User: Here are the two chains. What does the binder, a nanobody, sit on?
Target, 4a-hydroxytetrahydrobiopterin dehydratase from Pseudomonadota (possibly one domain of it): MNDDFQGWERRDKPPTLFRRFAFAQYAQTRAFLDALSALSEEIQRHPQNINFGTTYVNITIGAVDDTALSAEDEQFAGRIAALAERGE
Starting nanobody: QVQLQESGGGLVQPGGSLRLSCAASGSTSGIKNRGWYRQDPGKGRELVALIANFGMPMYAGSVKGRFTISRDNAKNTVYLEMSSLKPEDTAVYYCNAMRRRRGEPSEDFWGQGTQVTVSS

Structure prediction before any mutation:
């Protein structure tokens, strides 16, 4: 896995993918959080960590231990990025 | 339709703790995210925390580590446990529920608000 995976930063200790999503205004940030919740419920997965401000959401994907990133983690990361592109 | 009732606000000293509750009643079918907002006088409402239907919490950076959102589905109630309170947490806190139905725009429902004041 590259250090940069489809706009996500690969981190070590533990192996995770991190991305900060930026939005023009609060309405877009809230719409993204709602869409993320719907996607997470649909696929029965959720990020390890989600925190936000008025115009951003920080997301960490991966386990809290040394468990390696899976193909499902990478697919999840890709689907999350797609939500941001649609939720202008 | 959907009625939301907040309770638990009040006056506390800095460093203190409060627990807010938000009970939902009425036609609650389709409710997804539940959350808390807060509002200072003269400002817009600020999202503080959300909890997804399946229990996943999401927090504003300014409150992470100090606030905990949770839900009790049997009571249709969402809680906000607030600790290490600071004067800047002073605000009216509103609970929120978002309903999503297929083919319709999302709807937001709001409580009447409960005052939290953090002052020495």
């Amino acid at each position: 896995m590259n250090d940069d995976f489809q706009g996500w930063e690969r981190r070590d200790k533990p192996p995770t993918l991190f991305r900060r999503f930026a939005f023009a205004q609060y309405a877009q940030t809230r719409a993204f959080l709602d869409a993320l919740s719907a996607l997470s419920e649909e696929i029965q997965r959720h990020p390890q960590n989600i925190n936000f401000g008025t115009t951003y959401v920080n997301i960490t994907i991966g386990a809290v231990d040394d468990t390696a990133l899976s193909a499902e983690d990478e697919q999840f990361a890709g689907r999350i990025a797609a939500l941001a592109e649609r939720g202008e | 339709q959907v009625q939301l009732q907040e309770s638990g606000g009040g006056l506390v000293q800095p460093g203190g703790s409060l627990r807010l509750s938000c009970a939902a009643s009425g036609s609650t079918s389709g409710i997804k995210n539940r959350g808390w907002y807060r509002q200072d006088p003269g400002k817009g409402r600020e999202l503080v925390a959300l909890i997804a239907n399946f229990g996943m919490p999401m927090y504003a950076g300014s409150v992470k580590g100090r606030f905990t959102i949770s839900r009790d589905n049997a009571k249709n109630t969402v809680y906000l446990e607030m600790s290490s309170l600071k004067p800047e947490d002073t605000a009216v806190y509103y609970c929120n529920a978002m309903r999503r139905r297929r083919g319709e725009p999302s709807e937001d429902f709001w409580g009447q608000g409960t005052q939290v004041t953090v002052s020495s």

Reply: It covers a helical face of the target (Tyr26, Arg30, Leu33, Asp34, Leu36, Ser37, Ser40, Glu41), a neighbouring strand (Asn49 to Phe52, plus Tyr56) and the loop at His46 and Pro47. The nanobody's CDR2 lies across much of this, and its backbone at Tyr59 and Gly61 pairs with the target's Phe52. Residue numbers count straight along each chain. The poses and effects discussed here are all what a structure prediction model expects, and real binding may differ.

User: Round one is p.Leu50Thr, in CDR2. What is Leu50 doing?

Reply: It packs on the target's Arg30 and Leu33. The replacement is expected to hurt badly, so the starting design remains the current lead. No trustworthy placement of the variant emerges, so its new contacts can't be read. Threonine is smaller and more polar, and probably fills this greasy spot less well.

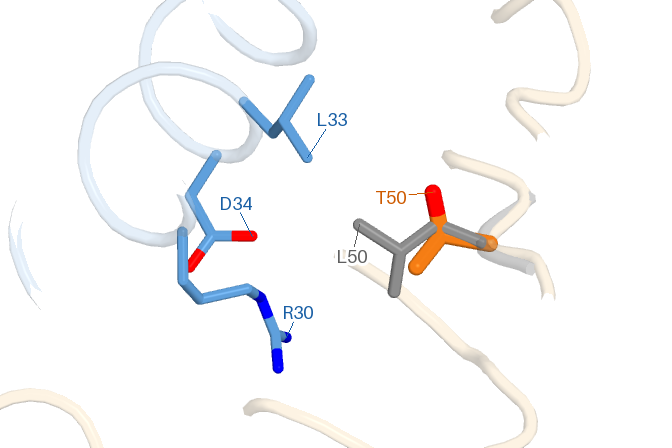
Close-up of p.Leu50Thr laid onto the earlier design's pose, with the old side chain gray, the new one orange and target residues Arg30, Leu33 and Asp34 blue. Here and below, any dashes link polar atoms that lie close in one sampled model; some don't hold up in repeat predictions, and the text doesn't count them.

User: Next, p.Phe54Met + p.Arg100Tyr, one in CDR2 and one in CDR3?

Reply: Phe54 packs on the target's Ser40, Glu41 and His46, while Arg100 only grazes Asp34 and Ala38. The pair ranks far worse than the current lead, which stays. The model loses confidence in where the binder sits. Phe54 gives up an aromatic ring and Arg100 a positive charge, but this round can't say which loss matters.

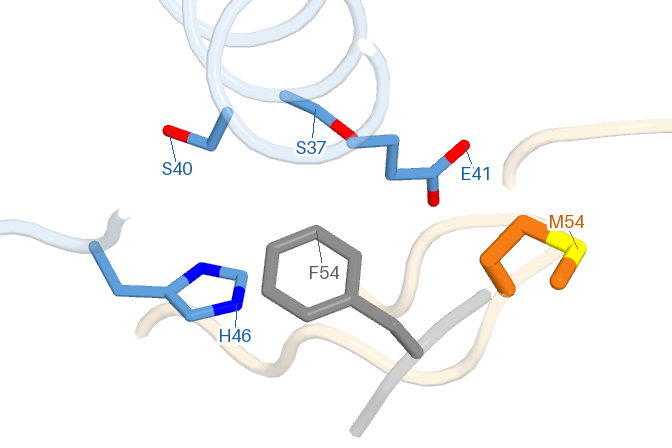
Close-up of p.Phe54Met from the double replacement, with target residues Ser37, Ser40, Glu41 and His46.

User: And p.Asn33Gln + p.Ala52Leu?

Reply: Asn33, in CDR1, hydrogen-bonds to the target's Asp34 and Ser37; Ala52, in CDR2, lies lightly against Ser37. Together the replacements are predicted to destabilize the complex strongly, and the lead is unchanged. The modelled binding mode becomes unreliable. Both new side chains are larger, so crowding is a plausible cause, though neither can be singled out.

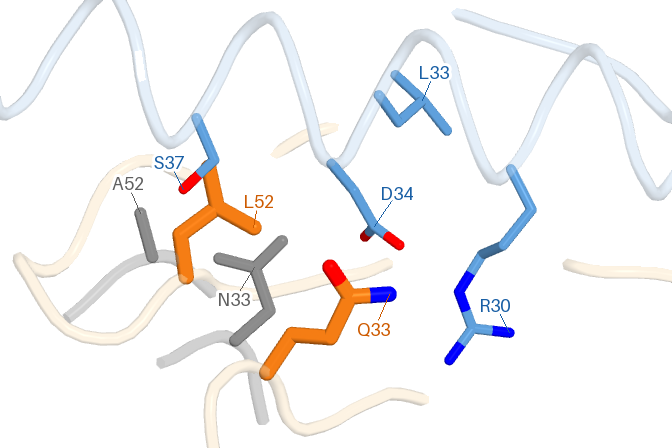
Close-up of p.Asn33Gln + p.Ala52Leu, with target residues Arg30, Leu33, Asp34 and Ser37.

User: What about a big aromatic in CDR2, p.Met56Trp?

Reply: Met56 packs on the target's His46 and Ile50. Tryptophan comes out far behind in the prediction, and methionine is kept. The variant has no dependable pose. Its bulky, rigid ring system may not fit where a slimmer, flexible chain does.

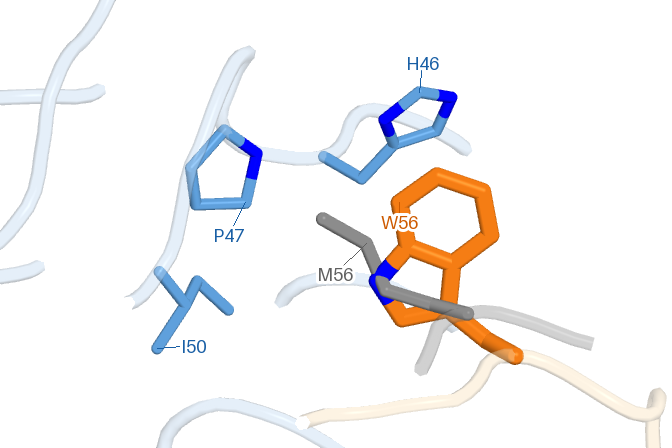
Close-up of p.Met56Trp beside target residues His46, Pro47 and Ile50.

User: p.Phe54Tyr keeps the ring and adds a hydroxyl. How does that go?

Reply: The ring it replaces rests on Ser40, Glu41 and His46 of the target. By the score, tyrosine is far inferior, so Phe54 stays in the lead. The model can't place this variant with confidence either. The added polar group is the only chemical change, so it is the likely culprit, but the contacts don't show how.

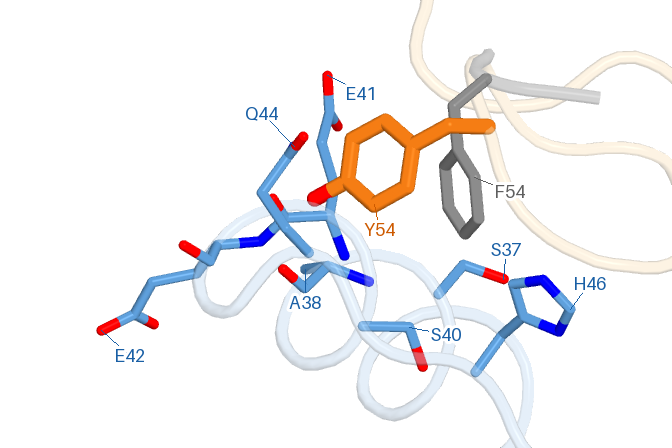
Close-up of p.Phe54Tyr laid onto the earlier design's pose, with target residues Ser37, Ala38, Ser40, Glu41, Glu42, Gln44 and His46.

User: Then p.Met58Val, one greasy residue for another?

Reply: Met58, in CDR2, packs on the target's Leu33, Ile50 and Phe52, bridging helix and strand. Valine is expected to hurt severely, and the current lead stands. Its predicted pose is too uncertain to interpret. Valine is shorter, so it probably can't fill the same space.

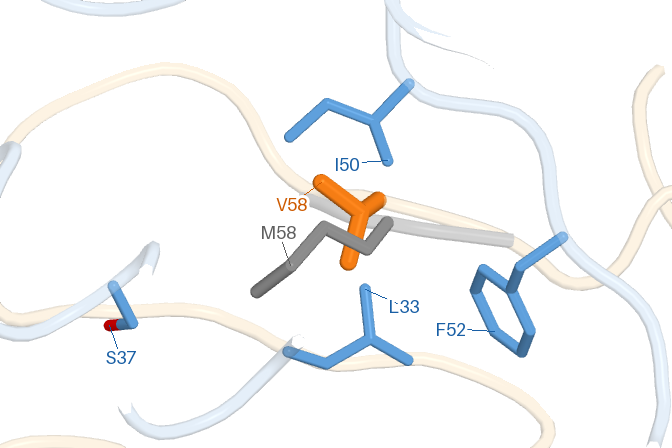
Close-up of p.Met58Val, with target residues Leu33, Ser37, Ile50 and Phe52.

User: In CDR3, p.Asn96Asp puts a negative charge near Arg30. Does it pay?

Reply: Asn96 makes only slight contact with the target's Arg30. The replacement ranks far worse, and the lead keeps asparagine. Yet Asp96 does form a salt bridge with Arg30 in the model. The contacts don't explain the drop; they only show that one added charge pair needn't improve the whole.

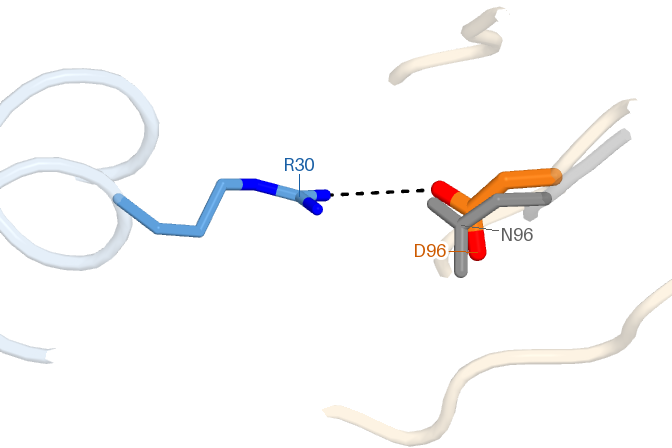
Close-up of p.Asn96Asp and target residue Arg30.

User: Back to CDR1 with p.Asn33Leu, which trades a polar side chain for a greasy one?

Reply: Asn33 has its hydrogen bonds to the target's Asp34 and Ser37 to lose. Even so, leucine is superior by the score and becomes the current lead. Leu33 packs on Asp34 instead. Perhaps a hydrophobic side chain at this spot is worth more than those polar contacts.

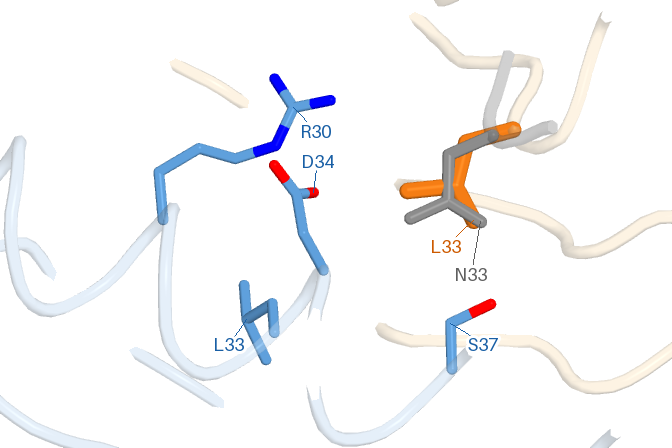
Close-up of p.Asn33Leu, with target residues Arg30, Leu33, Asp34 and Ser37.

User: With the nanobody's Leu33 in place, what does p.Phe54Tyr do?

Reply: Phe54 still packs on Ser40, Glu41 and His46 of the target. The replacement is again predicted to destabilize the complex strongly, and the lead doesn't move. Once more no credible pose results. The hydroxyl seems unwelcome in either background.

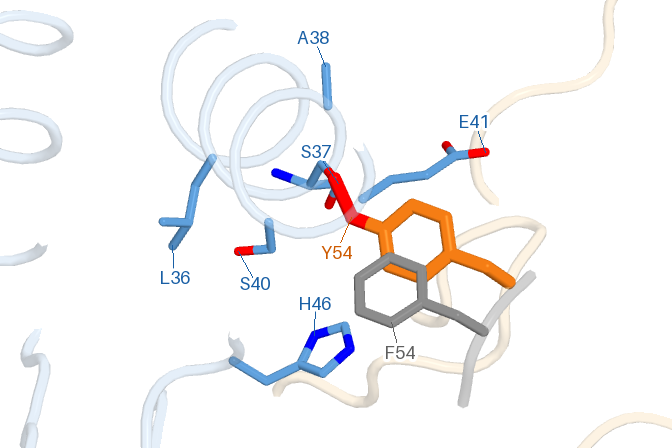
Close-up of p.Phe54Tyr in the Leu33 background, with target residues Leu36, Ser37, Ala38, Ser40, Glu41 and His46.

User: p.Leu50Ile + p.Asn96Gln: two conservative changes?

Reply: Leu50 packs on the target's Arg30 and Leu33, and Asn96 barely meets Arg30. The pair falls far behind the current lead, which is retained. The model is unsure how this variant docks. Isoleucine carries its bulk closer to the backbone and glutamine is longer than asparagine; either could matter, and the round doesn't separate them.

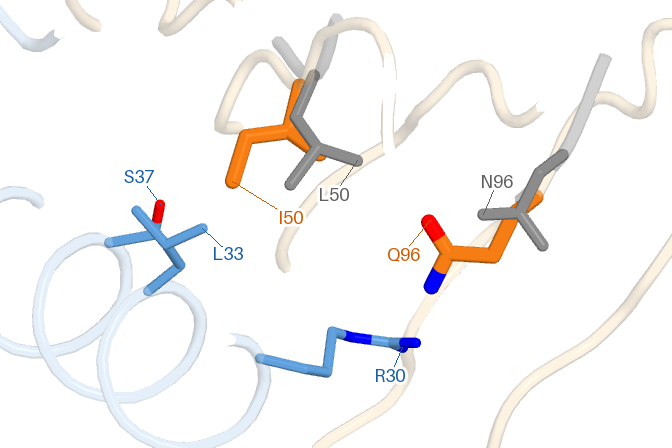
Close-up of p.Leu50Ile + p.Asn96Gln, with target residues Arg30, Leu33 and Ser37.

User: p.Arg100Lys keeps the positive charge in CDR3. Is that enough?

Reply: Arg100 has just a light touch on the target's Asp34 and Ala38. Lysine is expected to hurt badly, so arginine stays. The variant's placement can't be trusted. Charge alone evidently doesn't stand in for arginine, and such faint contacts don't tell us why.

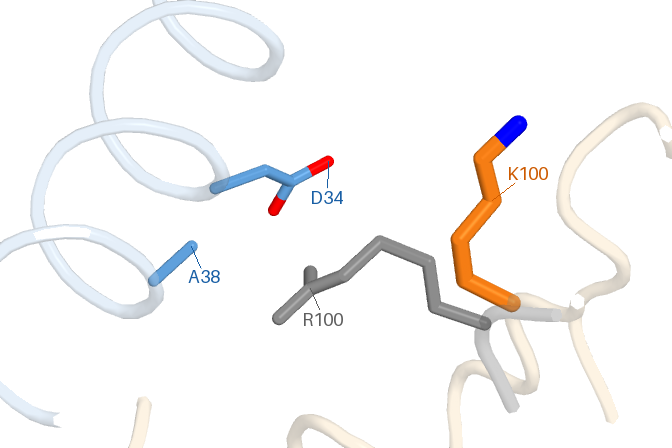
Close-up of p.Arg100Lys near target residues Asp34 and Ala38.

User: And p.Asn96Ile, greasy beside Arg30?

Reply: Asn96's contact with the target's Arg30 is slight to begin with. The replacement ranks worse, though not by the wide margins of many earlier rounds, and the lead holds. Ile96 finds no lasting contact on the target. Met98 now packs on Arg30, but Leu50 loses its packing on Arg30 and Leu33, which may account for the decline.

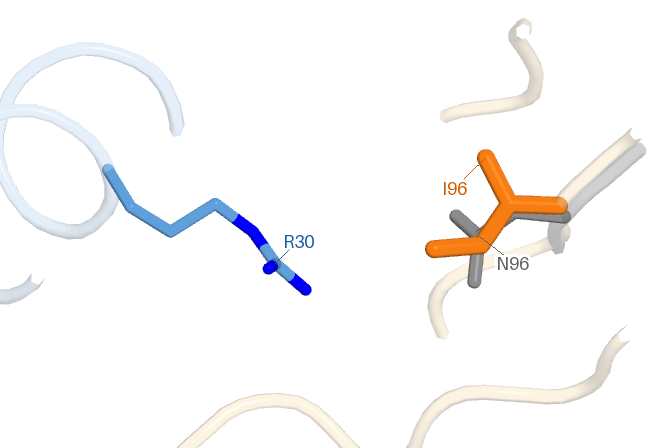
Close-up of p.Asn96Ile and target residue Arg30.

User: p.Arg100Leu removes the charge altogether. What then?

Reply: The old side chain only brushes Asp34 and Ala38 of the target. Leucine comes out far behind in the prediction, and the lead retains Arg100. No firm pose is found. Losing a positive charge near Asp34 may contribute, but lysine's poor result says charge isn't the whole story.

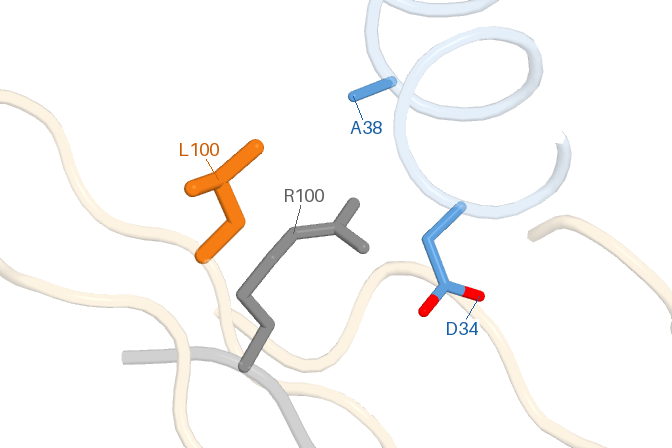
Close-up of p.Arg100Leu, with target residues Asp34 and Ala38.

User: Now p.Leu33Ser, at the CDR1 position already changed once?

Reply: In the current lead, Leu33 packs on the target's Asp34. Serine is far inferior by the score, and Leu33 is kept. The model gives no reliable view of the new contacts. Serine is small and polar, so it likely gives up the packing leucine provided.

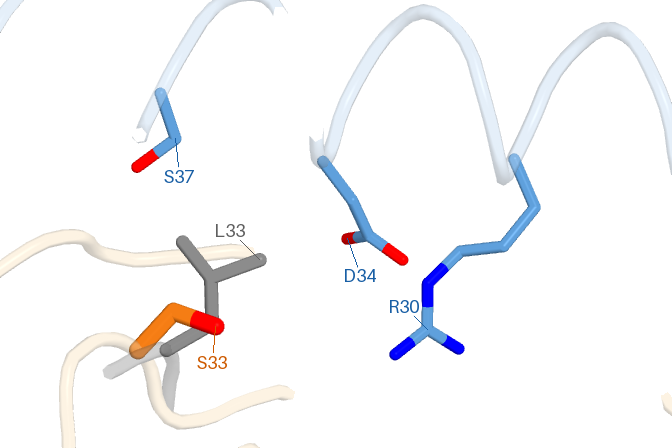
Close-up of p.Leu33Ser, with target residues Arg30, Asp34 and Ser37.

User: p.Tyr59Ile sits where the nanobody pairs with the target's strand. Does the ring matter?

Reply: Tyr59 contributes through its backbone, hydrogen-bonded to the backbone of the target's Ile50 and Phe52. The replacement is predicted to stabilize the complex and joins Leu33 in the new lead. Those backbone bonds persist, and Ile59 also packs on Asn51. That extra side-chain contact is a reasonable explanation.

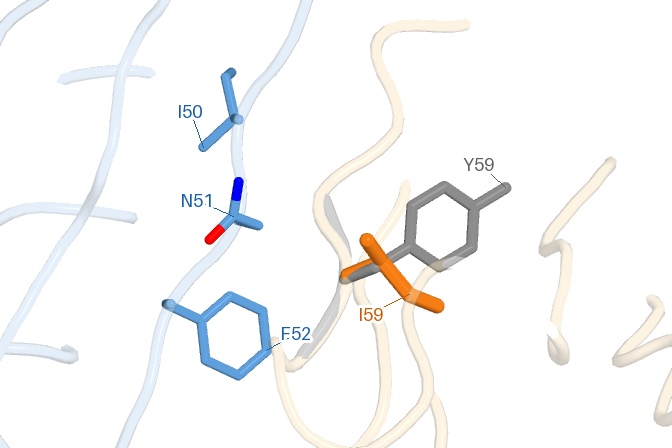
Close-up of p.Tyr59Ile along target residues Ile50, Asn51 and Phe52.

User: Then p.Ala52Thr + p.Phe54Gly, one side chain growing and one vanishing?

Reply: Ala52 barely reaches the target's Ser37, while Phe54 packs on Ser40, Glu41 and His46. The pair is expected to help, and both enter the current lead. Thr52 packs on Ser37 and Glu41 and hydrogen-bonds to Glu41; Gly54 hydrogen-bonds to Glu41 through its backbone; Met56 gains packing on Pro47. In exchange, Leu33 no longer packs on Asp34, and Tyr37 and Leu47 lose contacts with Tyr26. The new links to Glu41 may outweigh those losses, but the gain belongs to the pair.

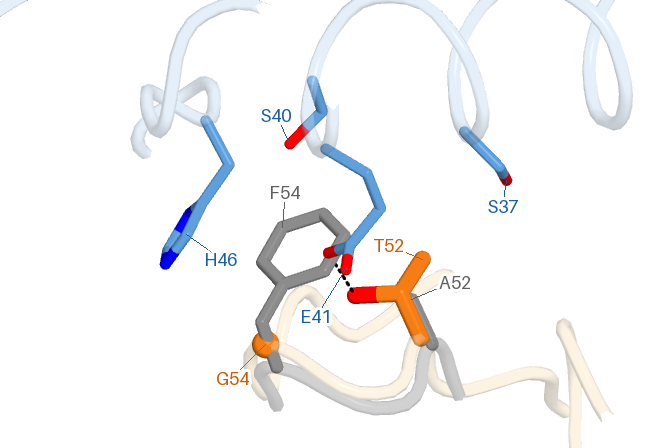
Close-up of p.Ala52Thr + p.Phe54Gly, with target residues Ser37, Ser40, Glu41 and His46.

User: What if that threonine becomes acidic, p.Thr52Asp?

Reply: Thr52 packs on the target's Ser37 and Glu41 and hydrogen-bonds to Glu41. Aspartate ranks worse, so threonine stays. Asp52 hydrogen-bonds to Ser37 instead, Gly54 loses its bond to Glu41, and Met56 its packing on Pro47. The contacts of Leu33 with Asp34, and of Tyr37 and Leu47 with Tyr26, return without making up the difference. Two negative charges, Asp52 and Glu41, probably repel.

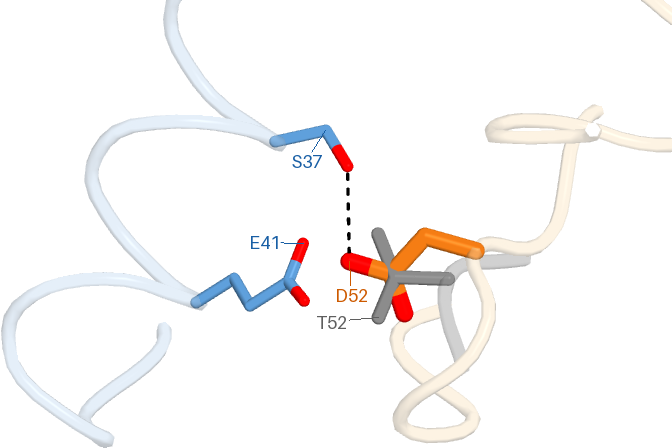
Close-up of p.Thr52Asp, with target residues Ser37 and Glu41.

User: And p.Leu50Arg, a long charged chain in CDR2?

Reply: In this lead Leu50 touches Arg30 and Leu33 of the target only lightly. Arginine is predicted to destabilize the complex severely, and leucine remains. The binding pose becomes doubtful. Placing a positive charge near Arg30 likely invites repulsion.

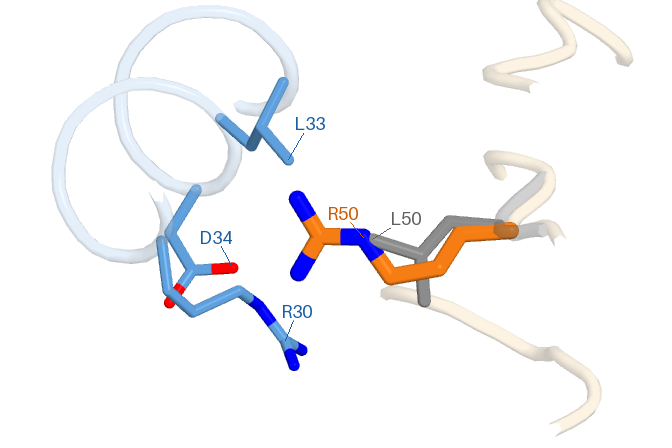
Close-up of p.Leu50Arg laid onto the earlier design's pose, with target residues Arg30, Leu33 and Asp34.

User: p.Leu50Met keeps that position greasy. Any different?

Reply: Leucine's light contacts with the target's Arg30 and Leu33 are the baseline. The two versions come out about level in the prediction, so the lead keeps Leu50. Met50 packs more firmly on both residues, yet that brings no visible gain. Both side chains are hydrophobic and similar in size, which fits the near tie.

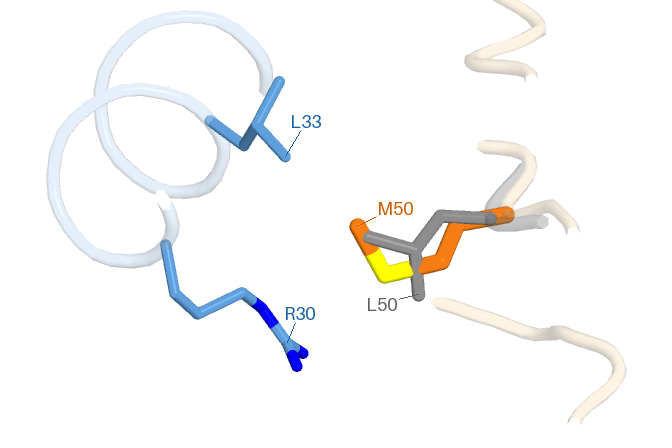
Close-up of p.Leu50Met against target residues Arg30 and Leu33.

User: Which design is the overall best, then?

Reply: The lead carrying p.Asn33Leu + p.Ala52Thr + p.Phe54Gly + p.Tyr59Ile, which ranks far better than the start, with a confidently predicted interface.
Final nanobody: QVQLQESGGGLVQPGGSLRLSCAASGSTSGIKLRGWYRQDPGKGRELVALITNGGMPMIAGSVKGRFTISRDNAKNTVYLEMSSLKPEDTAVYYCNAMRRRRGEPSEDFWGQGTQVTVSS

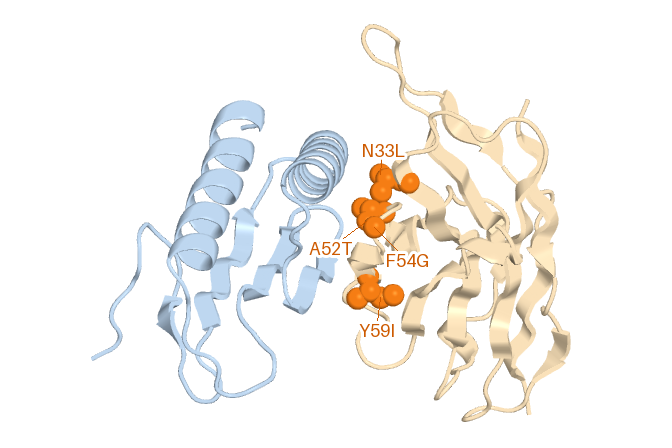
The whole final complex, target pale blue and nanobody pale orange, with the side chains that differ from the start as orange spheres.

User: So what does this target want from a binder?

Reply: The predictions favor a strand-pairing edge with greasy side chains around it. The backbone at 59 and 61 pairs with the target's strand, and isoleucine at 59 adds packing on Asn51. Met58 fills the space between Leu33, Ile50 and Phe52, where shorter valine fails. Met56 reaches Leu36, His46, Pro47 and Ile50, and tryptophan is a poor substitute.

At 50, leucine or methionine suits; threonine and arginine don't, and isoleucine failed only in company with Gln96. At 33, leucine beats asparagine and serine does badly, although the final model shows no steady contact from Leu33, so its benefit there is unexplained.

Near Glu41, the favored combination is Thr52 with Gly54, credited jointly. Avoid an acid at 52, and tyrosine at 54 where phenylalanine stood. In CDR3, keep Asn96 and Arg100: every replacement tried there ranked worse, alone or in a pair, despite their slight contacts. The broader caution is that a new salt bridge or tighter packing doesn't by itself promise a better predicted complex.